How does a nanobody grip a surface made largely of oily side chains, broken up by polar groups and exposed backbone? Covering hydrocarbon is favorable, but a polar group that loses its water needs a new partner. That is the problem posed by this site on a BrnT family toxin from Phenylobacterium sp.

Target sequence: MSEQETSYFEWDEGKAELNLRKHGISFDDAAYALLGLALTQESSGYEETRFTSICIAEGRLIVVVWTPRDGAIRIISARAARTNERKQYDQAIGRSASARHIGLAKGRPTIG

Starting nanobody: EVQLVESGGGLVQAGGSLRLSCVASGITLPLGFMAWYRQPPGNERDWVATIFQDIPIYADSVKGRFTVSRDNAKNTLYLQMNSLEPEDTATYYCWDAYNKIWGQGTLVTVSS

A model of the two together, with the target as the first chain:
């Protein structure tokens, strides 16, 4: 089997550069996050099928938009999760996600 | 050491059904990123179906006829093939995207 026929993540390099500048999230980190625990839903309103995954990159929740392409997963965008998306993730994934969100409590004074 | 072993192939008449299994050893992923490919005699390997975060994704040629699923307790990926056509004749391979490994394949022959 050739290595190019078994690639599982792909993306537009220009979009990846713009996404990193705008959101501080590389598509390499988004791909790695997608391999972990994620809450995924199909997105409506597009002619091509798209999916939105809420997942964890470096201890924070991010949202990755992707679409299947001939056996590969094409990453379209990645950004920080919003409050409603964090709540949705917590409800679906349960206490493990809530334990990871205890890291948000580190934004409070450490002397306490 | 991760290994994939396919089984369930055989000879079937057009219109028939088969269920393929791919047993993985040394792999434990909550959602998995695994796929089925097939190689028709004398032809290149083609993507068939992927399961990614419990989302099944299919090539157009098999959509509606094939179903991919996974049993995490048994570390087994399945491909249920219904309404088989002679063009489905191929060696079917299981692929694990995380470890980038292939099984040895199981031959499916569909007679007219």
């Amino acid at each position: 089997m050739s290595e190019q026929e078994t690639s599982y993540f792909e993306w537009d390099e220009g979009k990846a550069e713009l996404n990193l500048r705008k959101h501080g999230i590389s598509f390499d980190d988004a791909a790695y996050a997608l391999l972990g625990l994620a809450l995924t839903q199909e997105s409506s309103g597009y002619e091509e099928t798209r999916f939105t995954s809420i997942c964890i990159a470096e201890g924070r929740l991010i949202v990755v938009v992707w679409t299947p392409r001939d056996g590969a997963i094409r990453i379209i965008s990645a950004r920080a999760a919003r409050t409603n998306e964090r709540k949705q993730y917590d409800q679906a994934i349960g206490r493990s996600a809530s334990a990871r969100h205890i890291g948000l409590a580190k934004g409070r004074p450490t002397i306490g | 050491e991760v290994q994939l072993v396919e089984s369930g192939g055989g000879l079937v008449q057009a219109g028939g059904s088969l269920r393929l299994s791919c047993v993985a050893s040394g792999i434990t992923l909550p959602l998995g990123f695994m796929a089925w490919y097939r190689q028709p005699p004398g032809n290149e390997r083609d993507w068939v179906a992927t399961i990614f975060q419990d989302i099944p994704i299919y090539a157009d040629s098999v959509k509606g006829r094939f179903t991919v699923s996974r049993d995490n307790a048994k570390n087994t990926l399945y491909l249920q093939m219904n309404s088989l056509e002679p063009e489905d004749t191929a060696t079917y391979y299981c692929w694990d995207a995380y470890n980038k490994i292939w099984g040895q394949g199981t031959l499916v022959t569909v007679s007219s």

A model generates every structure and binding outcome described here; none is measured. Numbering runs sequentially along each chain, without an antibody scheme. Mutations are always in the binder, and target residues are marked as such. The starting nanobody is the first lead.

## Round 1

What do G32Y in CDR1 and F52L and I55V in CDR2 do together?

Prediction: The variant is expected to bind more tightly and becomes the current lead. Y32 covers target L35, G36 and L37, where glycine made no steady contact. L52 keeps target W66 and I73 but releases F9 and L34, while V55 keeps target F51 and trades T40 for W66. The pose shifts, and no single mutation can take the credit.

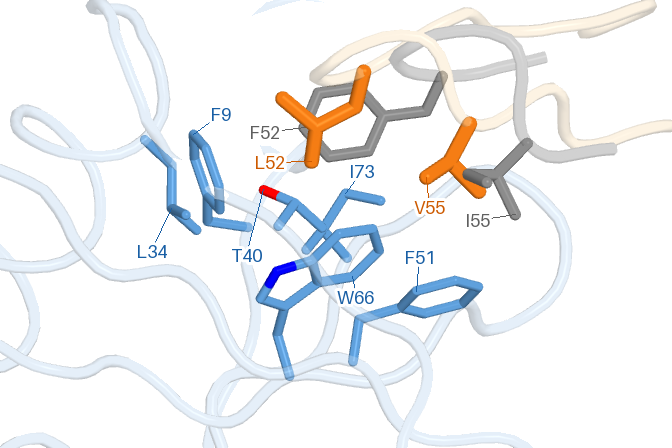
F52L and I55V near target F51, W66 and I73, with old side chains gray, new ones orange and target residues blue. Dashes in these pictures mark polar contacts in a single prediction; the description keeps to bonds found in a majority of the models.

## Round 2

What follows from L29Y and F33V in CDR1, with Y98V in CDR3?

Prediction: Binding is expected to be much weaker, so the lead stands. F33 spans target Y8, F9, L35 and I73, whereas valine reaches only Y8, a plausible cause. Position 29 still lacks steady contact, and 98 still touches target L35.

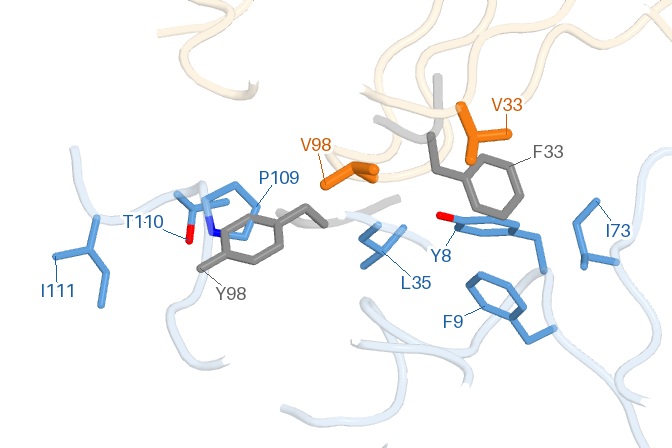
F33V and Y98V with target Y8, F9, L35 and I73.

## Round 3

How does V55R fare?

Prediction: It is expected to reduce affinity sharply and is dropped. Valine rests against target F51 and W66; with arginine, the model finds no reliable pose. A long, charged side chain probably suits this aromatic patch poorly.

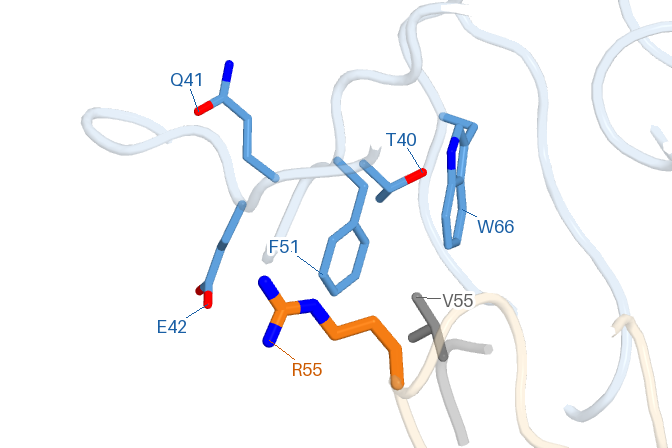
V55R beside target T40, F51 and W66.

## Round 4

What is the effect of Y32F?

Prediction: Expected affinity is about the same, and the lead keeps tyrosine. Both rings cover target L35, G36 and L37, suggesting that the hydroxyl adds little.

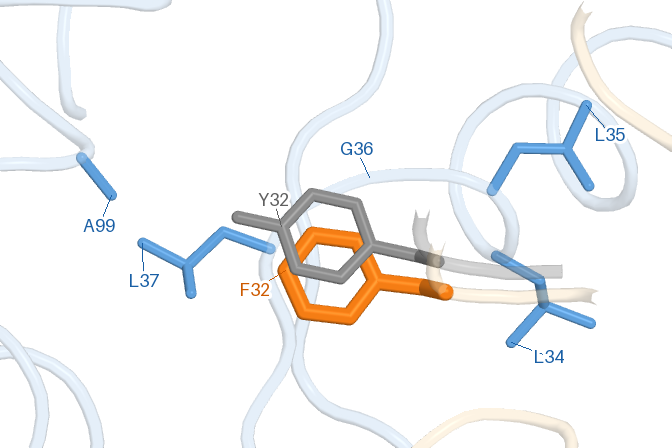
Y32F beside target L35, G36 and L37.

## Round 5

What about Y32W, with W95M and K100Q in CDR3?

Prediction: This combination is predicted to bind far more weakly and is set aside. W32 loses target L37, M95 still meets target Y8, and Q100 exchanges glancing contacts for target T110. These modest changes do not single out a cause.

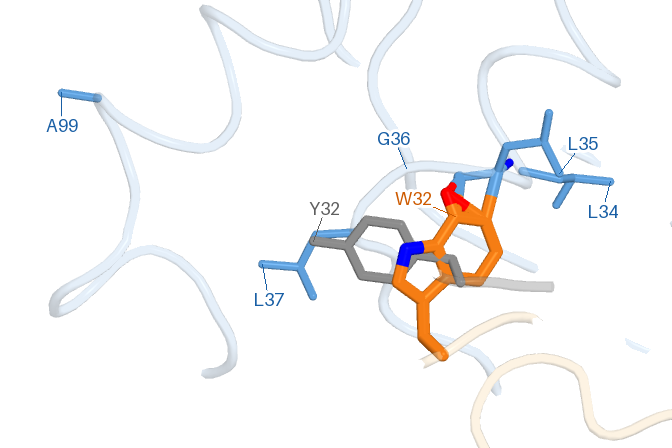
Y32W with target L35, G36 and L37.

## Round 6

How does Q53H in CDR2 change binding?

Prediction: It is expected to enhance affinity and joins the current lead. Histidine retains glutamine's hydrogen bonds to the backbone of target L34 and G36, loses the one to A38, and adds one to T40. In a shifted pose, it packs against target L34 as well as A38. A polar ring may fit well because it can bond and pack at once.

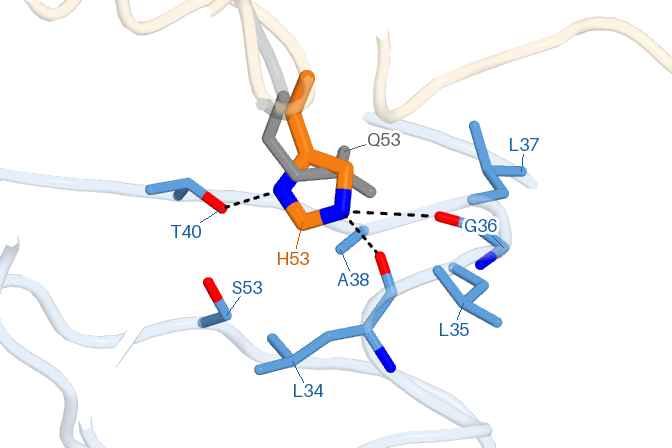
Q53H among target L34, G36, A38 and T40.

## Round 7

What happens with Y32P, F33Y and, in CDR2, T50S?

Prediction: A large loss of affinity is expected, leaving the lead unchanged. P32 retains only target L35. Y33 bonds to the backbone of target G71 but gives up F9 and L35, while position 50 still only grazes G71. Binder H53 also loses contacts as the pose moves, so the damage may be shared.

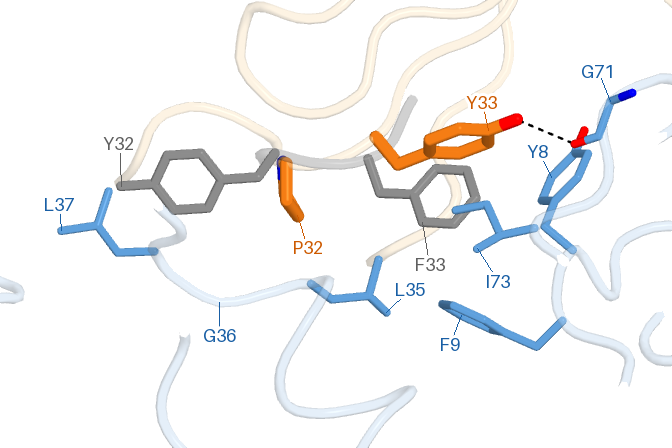
F33Y and Y32P near target Y8, F9, L35 and G71.

## Round 8

What does F33G do alone?

Prediction: The variant is predicted to bind much more weakly and is discarded. Glycine removes the ring that meets target Y8, F9, L35 and I73, and no dependable pose emerges. That ring appears to be an anchor.

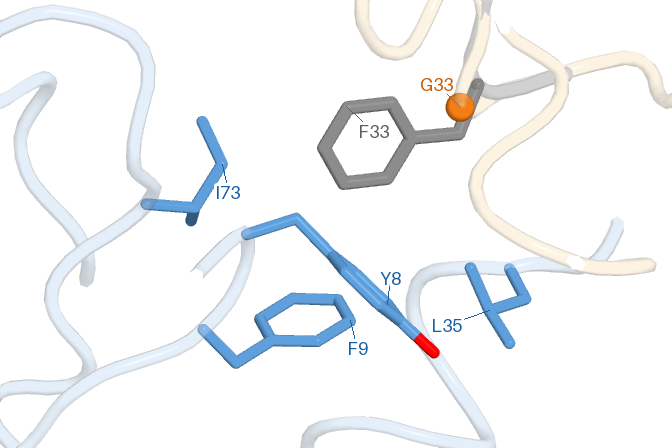
F33G laid onto the earlier design's pose, with target Y8, F9, L35 and I73.

## Round 9

How do Y32I, L52V and the CDR3 mutation A97W combine?

Prediction: They are expected to reduce affinity greatly, and none is kept. I32 loses target L35, the shorter V52 loses target I73, and W97 meets target Y8 as alanine did. The pose shifts, drawing binder W95 off target Y8 and binder Y98 off target L35. Hydrophobic character alone seems insufficient without the matching shape.

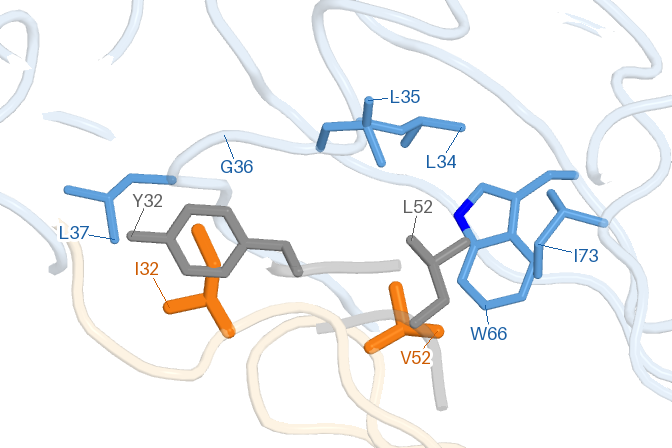
Y32I and L52V with target L35, L37, W66 and I73.

## Round 10

What results when F33G accompanies H53N and D54E?

Prediction: Much weaker binding is expected, and the lead holds. G33 hardly reaches the target. N53 preserves two backbone hydrogen bonds but loses histidine's packing and its bond to target T40, while position 54 has no steady partner. Since F33G is damaging alone, the other mutations cannot be judged.

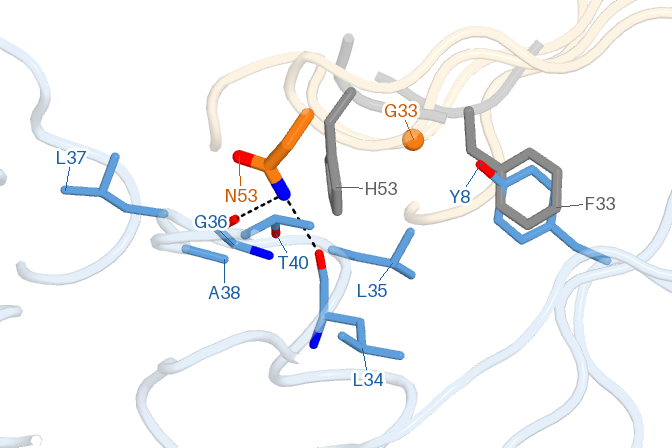
H53N and F33G near target Y8, L34, G36 and T40.

## Round 11

Where does W95L leave affinity?

Prediction: It is expected to reduce affinity, so tryptophan stays. W95 lies against target Y8, whereas leucine makes no lasting contact and the pose shifts. The broad indole probably supplies reach that leucine lacks.

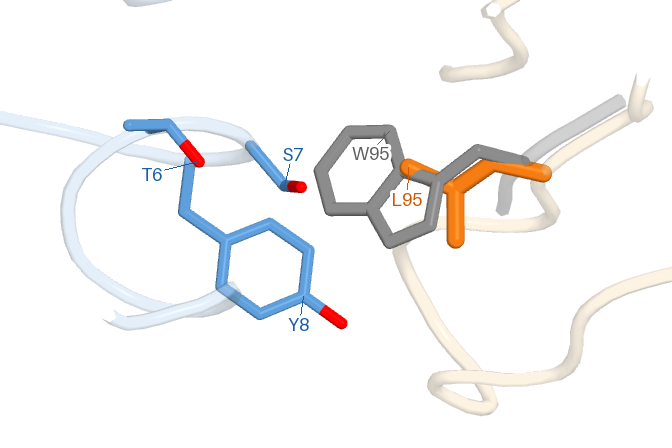
W95L beside target T6, S7 and Y8.

## Round 12

What comes of V55T, A97T and K100W?

Prediction: The trio is predicted to bind far more weakly and is not adopted. The nanobody docks differently: T55 leaves target F51 and W66 for G71 and I73, and positions 97 and 100 leave target Y8. W100 nestles against target L37 to L39, Y89, A92 and I93, but extensive new contact need not mean a better complex.

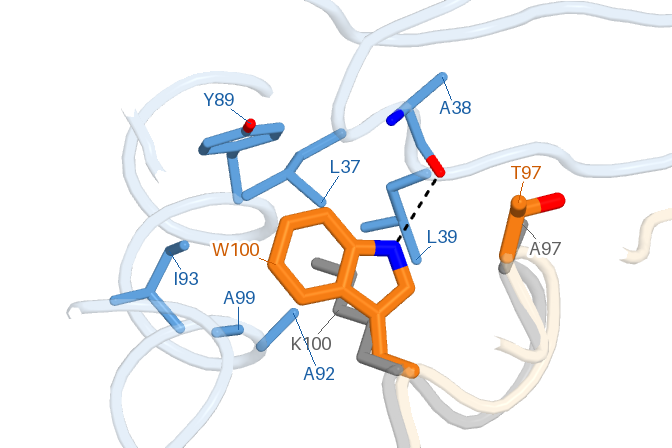
K100W and A97T near target L37, A38, L39 and Y89, with the old binder laid onto the new pose.

## Round 13

How does the interface respond to Y98K?

Prediction: Affinity is expected to remain much the same, and the lead is retained. Tyrosine hydrogen-bonds to the target's Y32 and packs against it and L35; lysine only brushes L35. Those contacts appear dispensable.

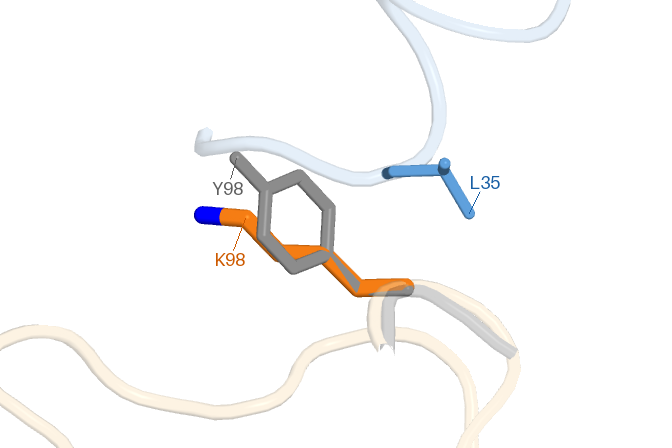
Y98K near target L35, with the old binder laid onto the new pose.

## Round 14

What does I57D in CDR2 bring?

Prediction: The variant is expected to bind more tightly and becomes the current lead. Aspartate keeps isoleucine's contact with target P68, loses W66, and hydrogen-bonds to the backbone of target D70. That bond may outweigh repulsion from D70's own negative charge. The contacts explain this only partly, since binder Y32 loses target L35 and binder H53 loses its L34 packing and T40 bond on the target.

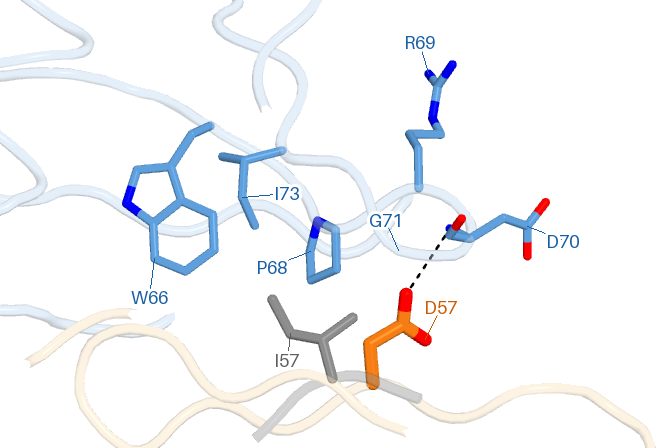
I57D beside target W66, P68 and D70.

## Round 15

What is the outcome of F33N?

Prediction: A steep fall in affinity is expected, so phenylalanine remains. The model cannot place this variant with confidence. A small polar amide is probably a poor substitute for a ring among target Y8, F9, L35 and I73.

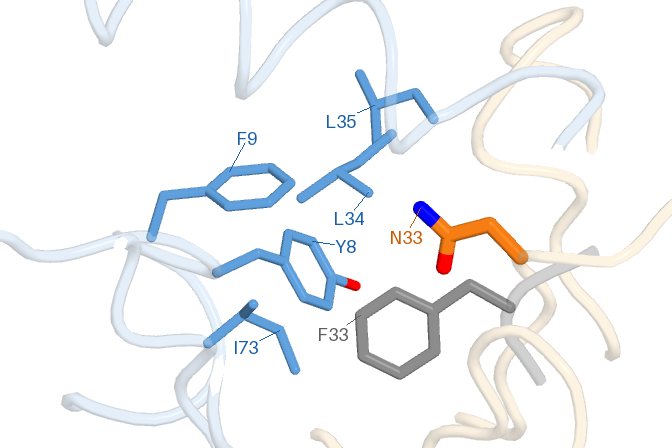
F33N with target Y8, F9, L35 and I73.

## Round 16

How does H53D compare?

Prediction: It is predicted to bind much more weakly and is rejected. In the current lead, histidine bonds to the backbone of target L34, G36 and G112. Aspartate shifts the pose and engages only target T40. A likely reason is that a carboxylate cannot donate hydrogen bonds to backbone carbonyls, as histidine, glutamine and asparagine can.

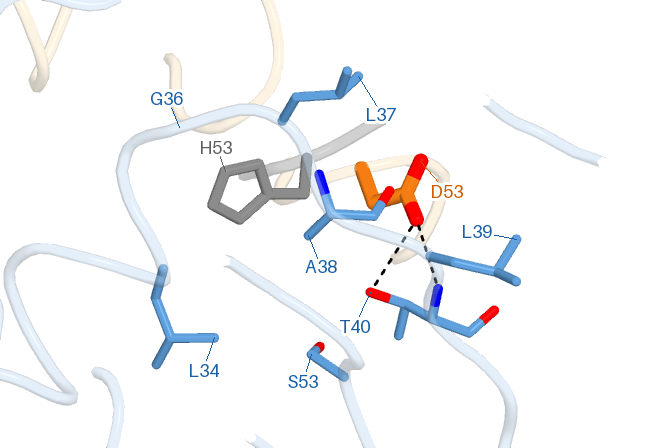
H53D among target L34, G36, A38 and T40.

## Round 17

What difference does K100I make?

Prediction: No appreciable change in affinity is expected, and lysine stays. Neither side chain touches the target steadily, so the added hydrocarbon seems to have nothing to cover.

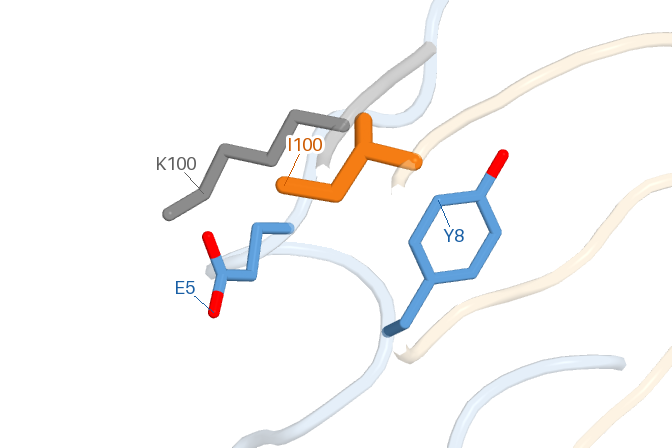
K100I with target E5 and Y8.

## What the target wants

The best design carries G32Y, F52L, Q53H, I55V and I57D. It is predicted to bind far more tightly than the starting nanobody, with a confidently modelled interface.

Final nanobody: EVQLVESGGGLVQAGGSLRLSCVASGITLPLYFMAWYRQPPGNERDWVATILHDVPDYADSVKGRFTVSRDNAKNTLYLQMNSLEPEDTATYYCWDAYNKIWGQGTLVTVSS

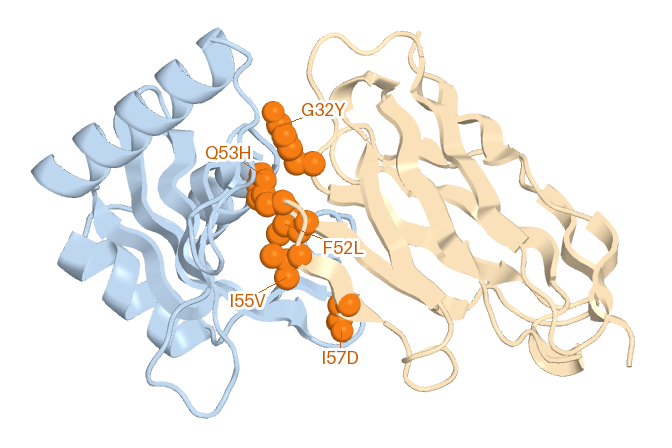
The whole final complex, with the target pale blue, the binder pale orange and side chains that differ from the start as orange spheres.

The predictions favor aromatic anchors on the binder: F33 against target Y8, F9, L35 and I73, and W95 against target Y8. At binder position 32, tyrosine or phenylalanine serves over target G36 and L37. Binder L52 and V55 offer compact hydrophobic cover for target F51, W66 and I73, although neither mutation is tested alone.

The favored polar residues bond to target backbone: binder H53 at target L34 and G36, and binder D57 at target D70. Binder positions 98 and 100 look more tolerant. The predictions argue against small or polar replacements at 33, aspartate at 53, arginine at 55 and leucine at 95.